Student: The target is a carbohydrate binding domain-containing protein from Actinomycetes.

Target sequence: MVNGGFEAGSTSGWSCQAGDRVVTSPVHSGSYALAGTPDNSTTAQCTQTVTVSPNTTYTLSAWVNGSYVYLGANAASGDVNTWTPGTNGTYQQLSLRLTTGATQTSLTLYIHGWYAQPTYYADDITLN

Starting binder: SLPYSLAEIYAMQRAVEREVLRAIARVKNARGANLRRAKRNLRRVIAKSREQLAEIAKMMKALQ

Here is the predicted structure of the unmutated complex.
Amino acid sequence: MVNGGFEAGSTSGWSCQAGDRVVTSPVHSGSYALAGTPDNSTTAQCTQTVTVSPNTTYTLSAWVNGSYVYLGANAASGDVNTWTPGTNGTYQQLSLRLTTGATQTSLTLYIHGWYAQPTYYADDITLN
Amino acid sequence: SLPYSLAEIYAMQRAVEREVLRAIARVKNARGANLRRAKRNLRRVIAKSREQLAEIAKMMKALQ
């Protein structure tokens, strides 16, 4: 995957809904992080589709700051995700393991908030 | 303690989002006075969704 730490200074490599942009504070590491501001009709989602090996278990991780922040992807069993109802104003790590399907060579991963919630932040998104 | 599995909790979470998406669709399709009513309903459904997600979070914490 590319630009998981947002150090490009933009959302390059990501497909984002309105309300997503790169900010210089708060960050988890480096100089930049994602900021997403949901509204009544969006969760301020960003997605990236990456090449993966079939039948392979990956760990998807992100550092997040906000309320009702979701990290997820499409696995063999369908959509899987992990989320937090709140991080109390600090960055905390979300992490999930997922296994790709027998013929799955691509994975669409996402980061988003929840409808009408305050701005969330995400940084250092990785797939290993 | 609650007798819910992780899979059941994920299903509840998805159902909460489906309700919000349905309310969004009503706003998108509404006109005139129906638009104002649809927007009020969407705000109500979103507010309810936060309460529902808070309960789901308690269920998830109880499994851990």
């Amino acid at each position: 995957m590319v630009n998981g730490g947002f150090e490009a200074g933009s959302t390059s490599g990501w497909s984002c809904q309105a309300g997503d942009r790169v900010v210089t504070s708060p960050v988890h590491s480096g100089s930049y992080a994602l900021a997403g501001t949901p509204d009544n009709s969006t969760t301020a989602q960003c997605t990236q589709t990456v090449t993966v090996s079939p039948n392979t278990t990956y760990t998807l991780s992100a550092w997040v700051n906000g309320s009702y922040v979701y990290l997820g992807a499409n696995a063999a069993s369908g959509d899987v995700n992990t989320w937090t109802p709140g991080t109390n104003g600090t960055y905390q790590q979300l992490s999930l393991r997922l296994t790709t399907g027998a013929t799955q060579t691509s994975l669409t991963l996402y980061i988003h908030g929840w409808y009408a919630q305050p701005t969330y932040y995400a940084d250092d998104i990785t797939l290993n | 303690s609650l007798p819910y599995s992780l899979a059941e909790i994920y299903a509840m979470q998805r159902a909460v989002e489906r309700e919000v998406l349905r309310a969004i669709a009503r706003v998108k399709n509404a006109r005139g006075a129906n638009l104002r009513r649809a927007k009020r309903n969407l705000r109500r459904v979103i507010a309810k969704s936060r309460e529902q997600l808070a309960e789901i979070a308690k269920m998830m914490k109880a499994l851990q």

Tutor: Every structure and every shift in binding here is a computational prediction, unconfirmed by measurement.

Student: What happens to affinity for the target when E17V is introduced into the binder?

Tutor: Predicted affinity falls sharply. E17, in binder helix 1, rests against target W114 and Y115 and hydrogen bonds to Y115. Valine is shorter and its side chain cannot hydrogen bond, which may explain the loss, though the variant has no reliable bound structure. The starting binder remains the reference, the best design so far.

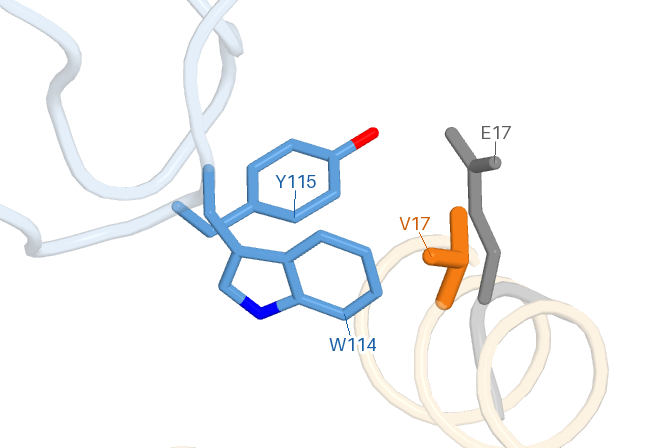
E17V beside target W114 and Y115, with the old side chain gray, the new one orange and target residues blue. Throughout, dashed lines are the polar contacts of just the one model drawn; the text follows the consensus of the predictions, so the two can differ.

Student: What happens to binding in the L21A variant?

Tutor: It likely goes down. L21 in helix 1 only grazes target Y115, and the alanine variant cannot be placed with confidence. So light a contact explains little, although side chain length may matter.

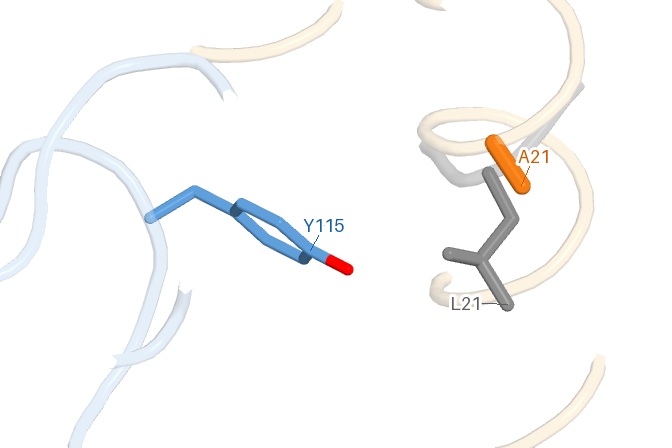
L21A beside target Y115.

Student: Would E17N hurt how this binder sticks to the target?

Tutor: Yes, it's predicted to hurt badly. No trustworthy complex emerges. Asparagine is polar but shorter than glutamate, so it may fail to reach target W114 and Y115 in the same way.

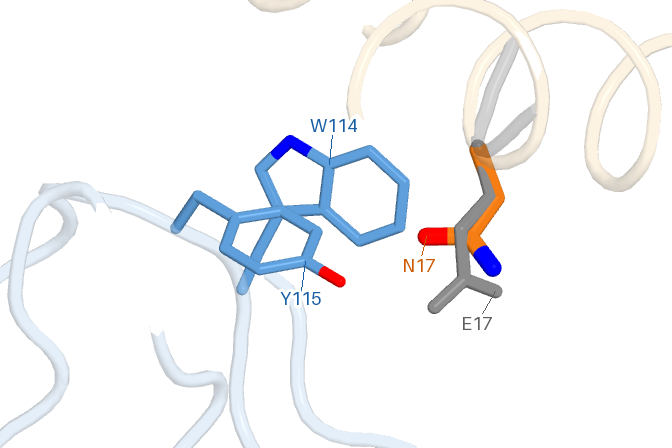
E17N with target W114 and Y115.

Student: What happens to affinity when I24Y is introduced?

Tutor: It is predicted to fall steeply. I24 in helix 1 lies against target loop residues S41 and Y115. The variant's placement is uncertain, but a broad, rigid ring may not fit there.

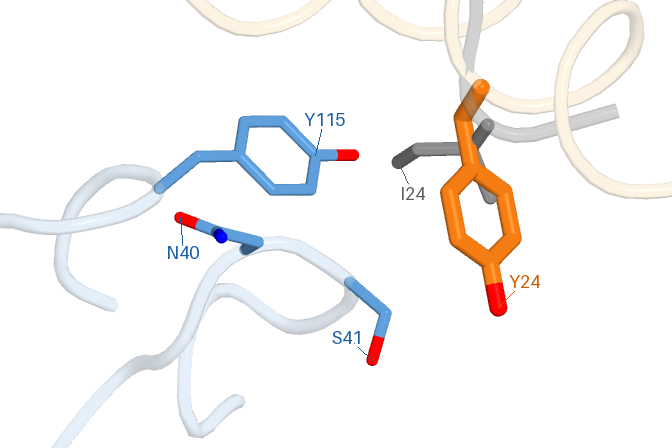
I24Y near target N40, S41 and Y115.

Student: What happens to binding in the I46R variant?

Tutor: It likely goes down a long way. I46, in binder helix 2, nestles against target N40 and Y115. Arginine gives no dependable bound model, plausibly because it puts a long, charged chain where a compact nonpolar one fits.

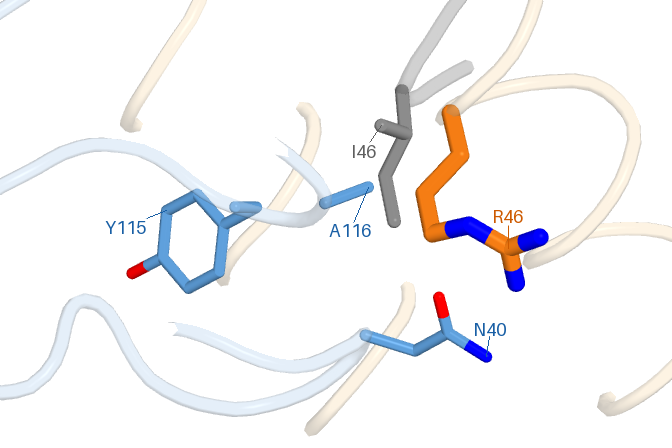
I46R near target N40, Y115 and A116.

Student: Would V20L hurt the binder's hold?

Tutor: Yes, it's predicted to hurt, so the starting binder is still the reference. V20 in helix 1 sits against target Y115. Leucine is also nonpolar but larger, so crowding is possible, though there is no reliable structure to show it.

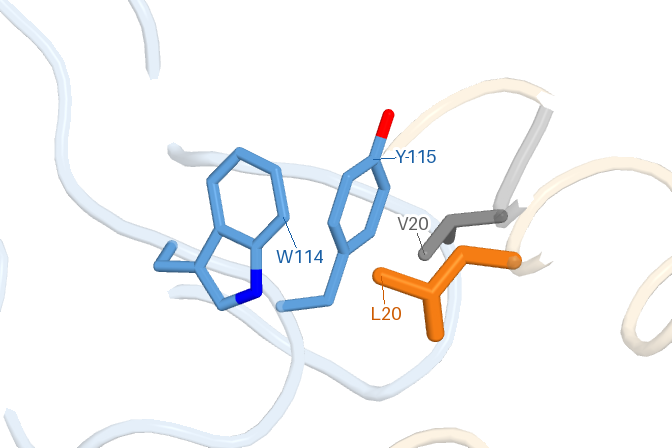
V20L with target W114 and Y115.

Student: What happens to affinity when A54L goes into the binder?

Tutor: Predicted affinity rises greatly, and this variant becomes the reference. A54 in helix 2 scarcely reaches target Y68, whereas leucine lies against both Y68 and P85. Binder R50 also gains contact with Y68 and a backbone hydrogen bond to it, while binder Q13 loses its packing against target W83. Leucine probably fills vacant space beside the tyrosine and proline rings.

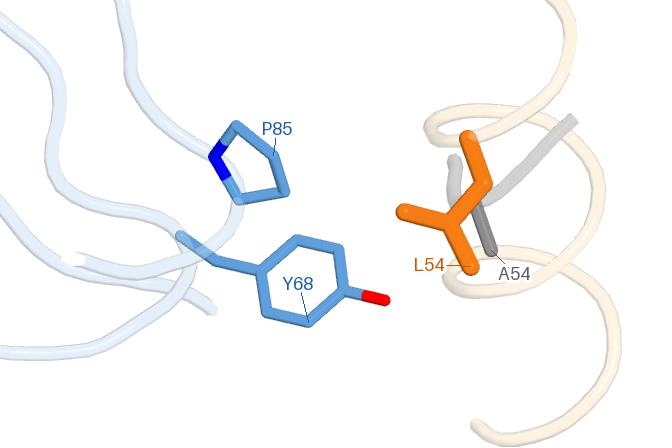
A54L with target Y68 and P85.

Student: What happens to binding when A57H is added?

Tutor: It likely goes up, and the reference now carries A54L and A57H. A57 in helix 2 touches target W83. Histidine keeps that contact, reaches target P85 and hydrogen bonds to the W83 backbone. Its ring seems suited to a spot offering both nonpolar surface and a polar partner.

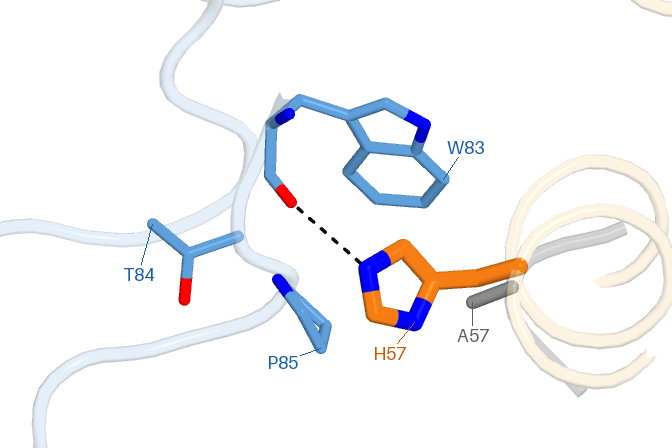
A57H near target W83, T84 and P85.

Student: Would L53K hurt how the binder sticks?

Tutor: Yes, it's predicted to hurt, so leucine stays. L53 in helix 2 sits among target Y68, W83 and W114. Lysine keeps those neighbors and adds packing and a hydrogen bond with target Y70. The cost of partly burying a charge among these rings probably outweighs the additions.

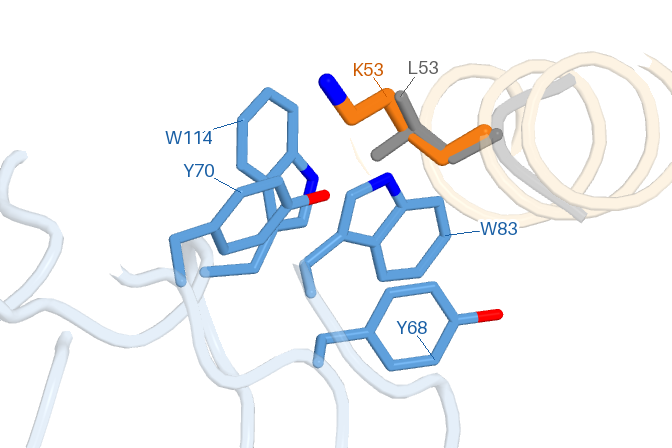
L53K among target Y68, Y70, W83 and W114.

Student: What happens to affinity with M60S?

Tutor: Computed affinity holds steady, and the mutation is not kept. M60, late in helix 2, only brushes target N81, and serine makes no lasting contact. Binder Q13 also loses its hydrogen bond to target W83. Neither interaction appears to contribute much.

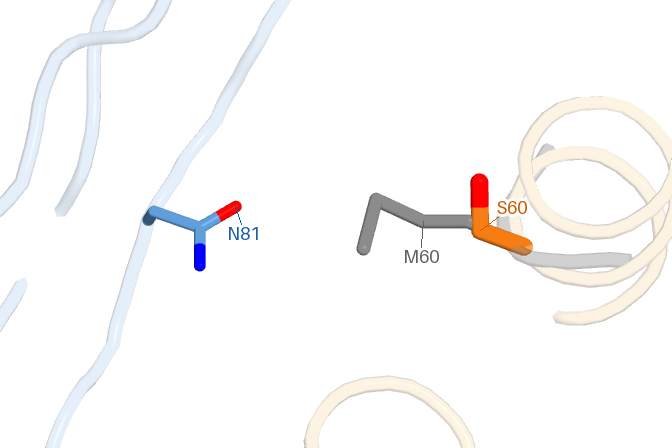
M60S near target N81.

Student: What happens to binding in the E17H variant?

Tutor: It likely stays put, so the reference keeps glutamate. Histidine reproduces the packing against target W114 and Y115 and the hydrogen bond to Y115. Negative charge therefore seems unnecessary. Reach and fit may be what valine and asparagine lack, although those trials use the starting binder.

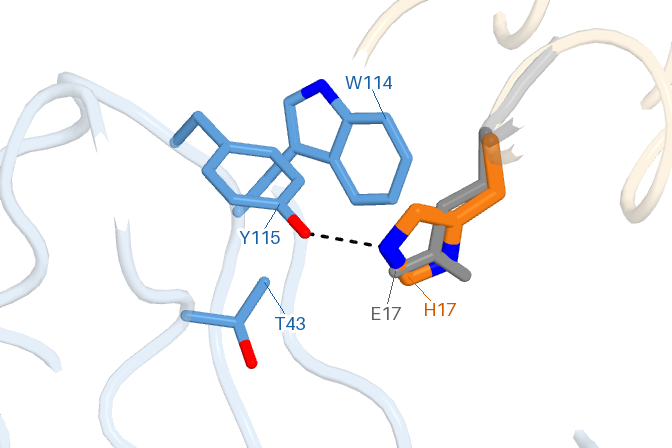
E17H near target T43, W114 and Y115.

Student: Would E8D hurt the binder's grip?

Tutor: No, it's predicted to help, actually, and it joins A54L and A57H in the reference. Neither glutamate nor aspartate at this helix 1 position contacts the target consistently. Elsewhere, binder Q13 loses its hydrogen bond to target W83, and binder L42 loses contact with target N40. The contacts do not explain the gain.

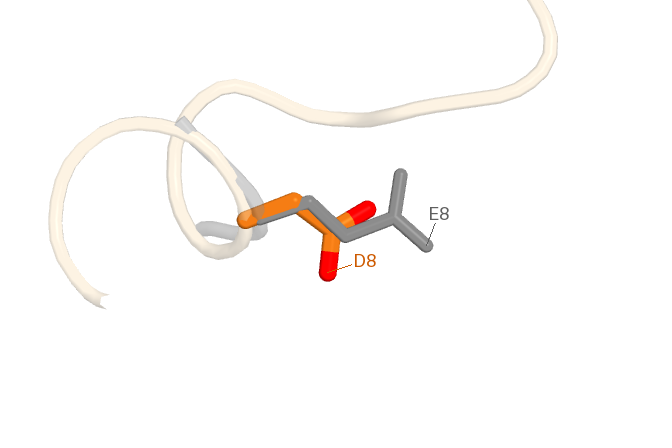
E8D, with no target residue close enough to be drawn.

Student: What happens to affinity when L21E is introduced?

Tutor: Predicted affinity holds steady, leaving the reference unchanged. Glutamate skims target Y115 as leucine does, so, given the loss with alanine, length may count more than polarity. Binder Q13 regains its hydrogen bond to target W83, and binder V16 gains contact with target W114. Meanwhile binder E17 loses both its packing and its hydrogen bond with Y115. These shifts may offset each other, and that bond appears not to be indispensable.

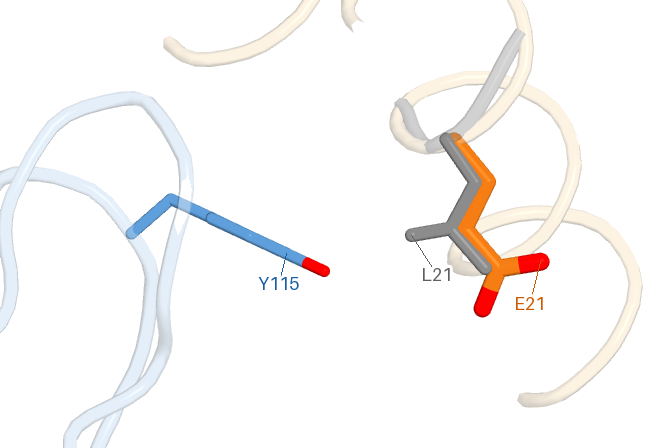
L21E beside target Y115.

Student: What happens to binding in the I24M variant?

Tutor: It likely stays where it is, and isoleucine is retained. Methionine meets the same target residues, S41 and Y115. A flexible nonpolar chain can presumably adapt to a space that tyrosine cannot.

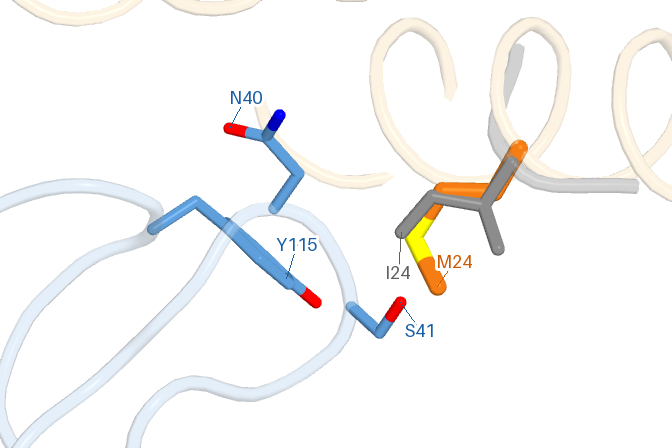
I24M near target N40, S41 and Y115.

Student: Would L54R hurt how the binder holds on?

Tutor: No, likely no real effect, so leucine remains. Arginine gives up target P85 but still lies against target Y68 and adds a hydrogen bond to it. Binder I46 also gains contact with target A116. The trade appears roughly even.

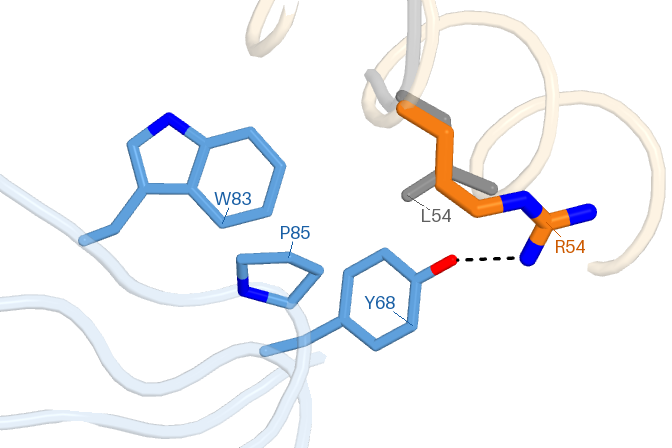
L54R near target Y68, W83 and P85.

Student: What happens to affinity with L54F?

Tutor: Modelled affinity is about the same, and the reference stands. Phenylalanine keeps target P85 but loses Y68. Binder Q13 recovers its hydrogen bond to target W83, and binder L42 its contact with target N40. Position 54 seems to accept varied side chains large enough to reach Y68 or P85.

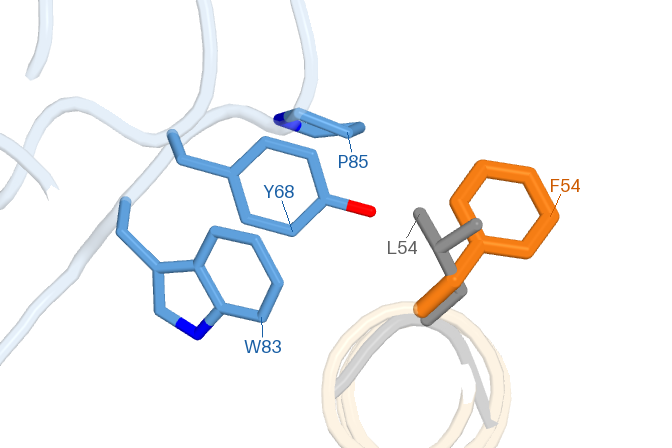
L54F near target Y68, W83 and P85.

Student: What happens to binding in the I24P variant?

Tutor: It likely goes down. Proline keeps isoleucine's contact with target S41 but loses Y115. Binder L21, L42 and I46 gain contacts with target Y115, N40 and A116 respectively, apparently without making up the difference. Proline also lacks a backbone amide hydrogen and may distort helix 1.

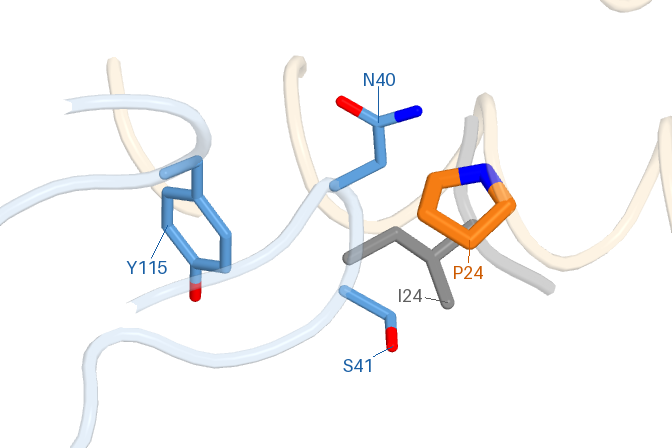
I24P near target N40, S41 and Y115.

Student: Which design ranks best overall?

Tutor: The one carrying E8D, A54L and A57H. It is predicted to bind far better than the starting binder, and its interface is modelled with confidence.

Its sequence is: SLPYSLADIYAMQRAVEREVLRAIARVKNARGANLRRAKRNLRRVIAKSREQLLEIHKMMKALQ

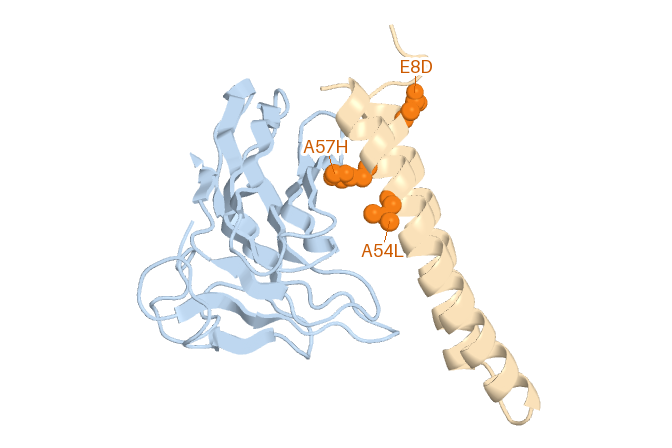
The whole final complex, with the target pale blue, the binder pale orange and the side chains changed by E8D, A54L and A57H as orange spheres.

Student: So what does this target want from a binder?

Tutor: The predictions favor well-fitted side chains against its aromatic residues Y68, W83, W114 and Y115. Around target Y115, that means modest nonpolar residues on the binder: valine at 20, isoleucine or methionine at 24, and isoleucine at 46. Binder position 17 suits glutamate or histidine, which reach target W114 and Y115, and position 21 accepts leucine or glutamate.

Along helix 2, they favor leucine at 53, something larger than alanine at 54, such as leucine, arginine or phenylalanine, and histidine at 57 to pair with the target's W83 backbone. Aspartate at binder position 8 is favored for unclear reasons. The modelled interface also has hydrogen bonds from binder Y10 and Q13 to target N81, binder S49 to target W114, and binder R50 to target Y68, though no trial mutates those positions.

The predictions argue against valine or asparagine at 17, leucine at 20, alanine at 21, tyrosine or proline at 24, and positive charge at 46 or 53, even when, as at 53, the charged residue adds a hydrogen bond.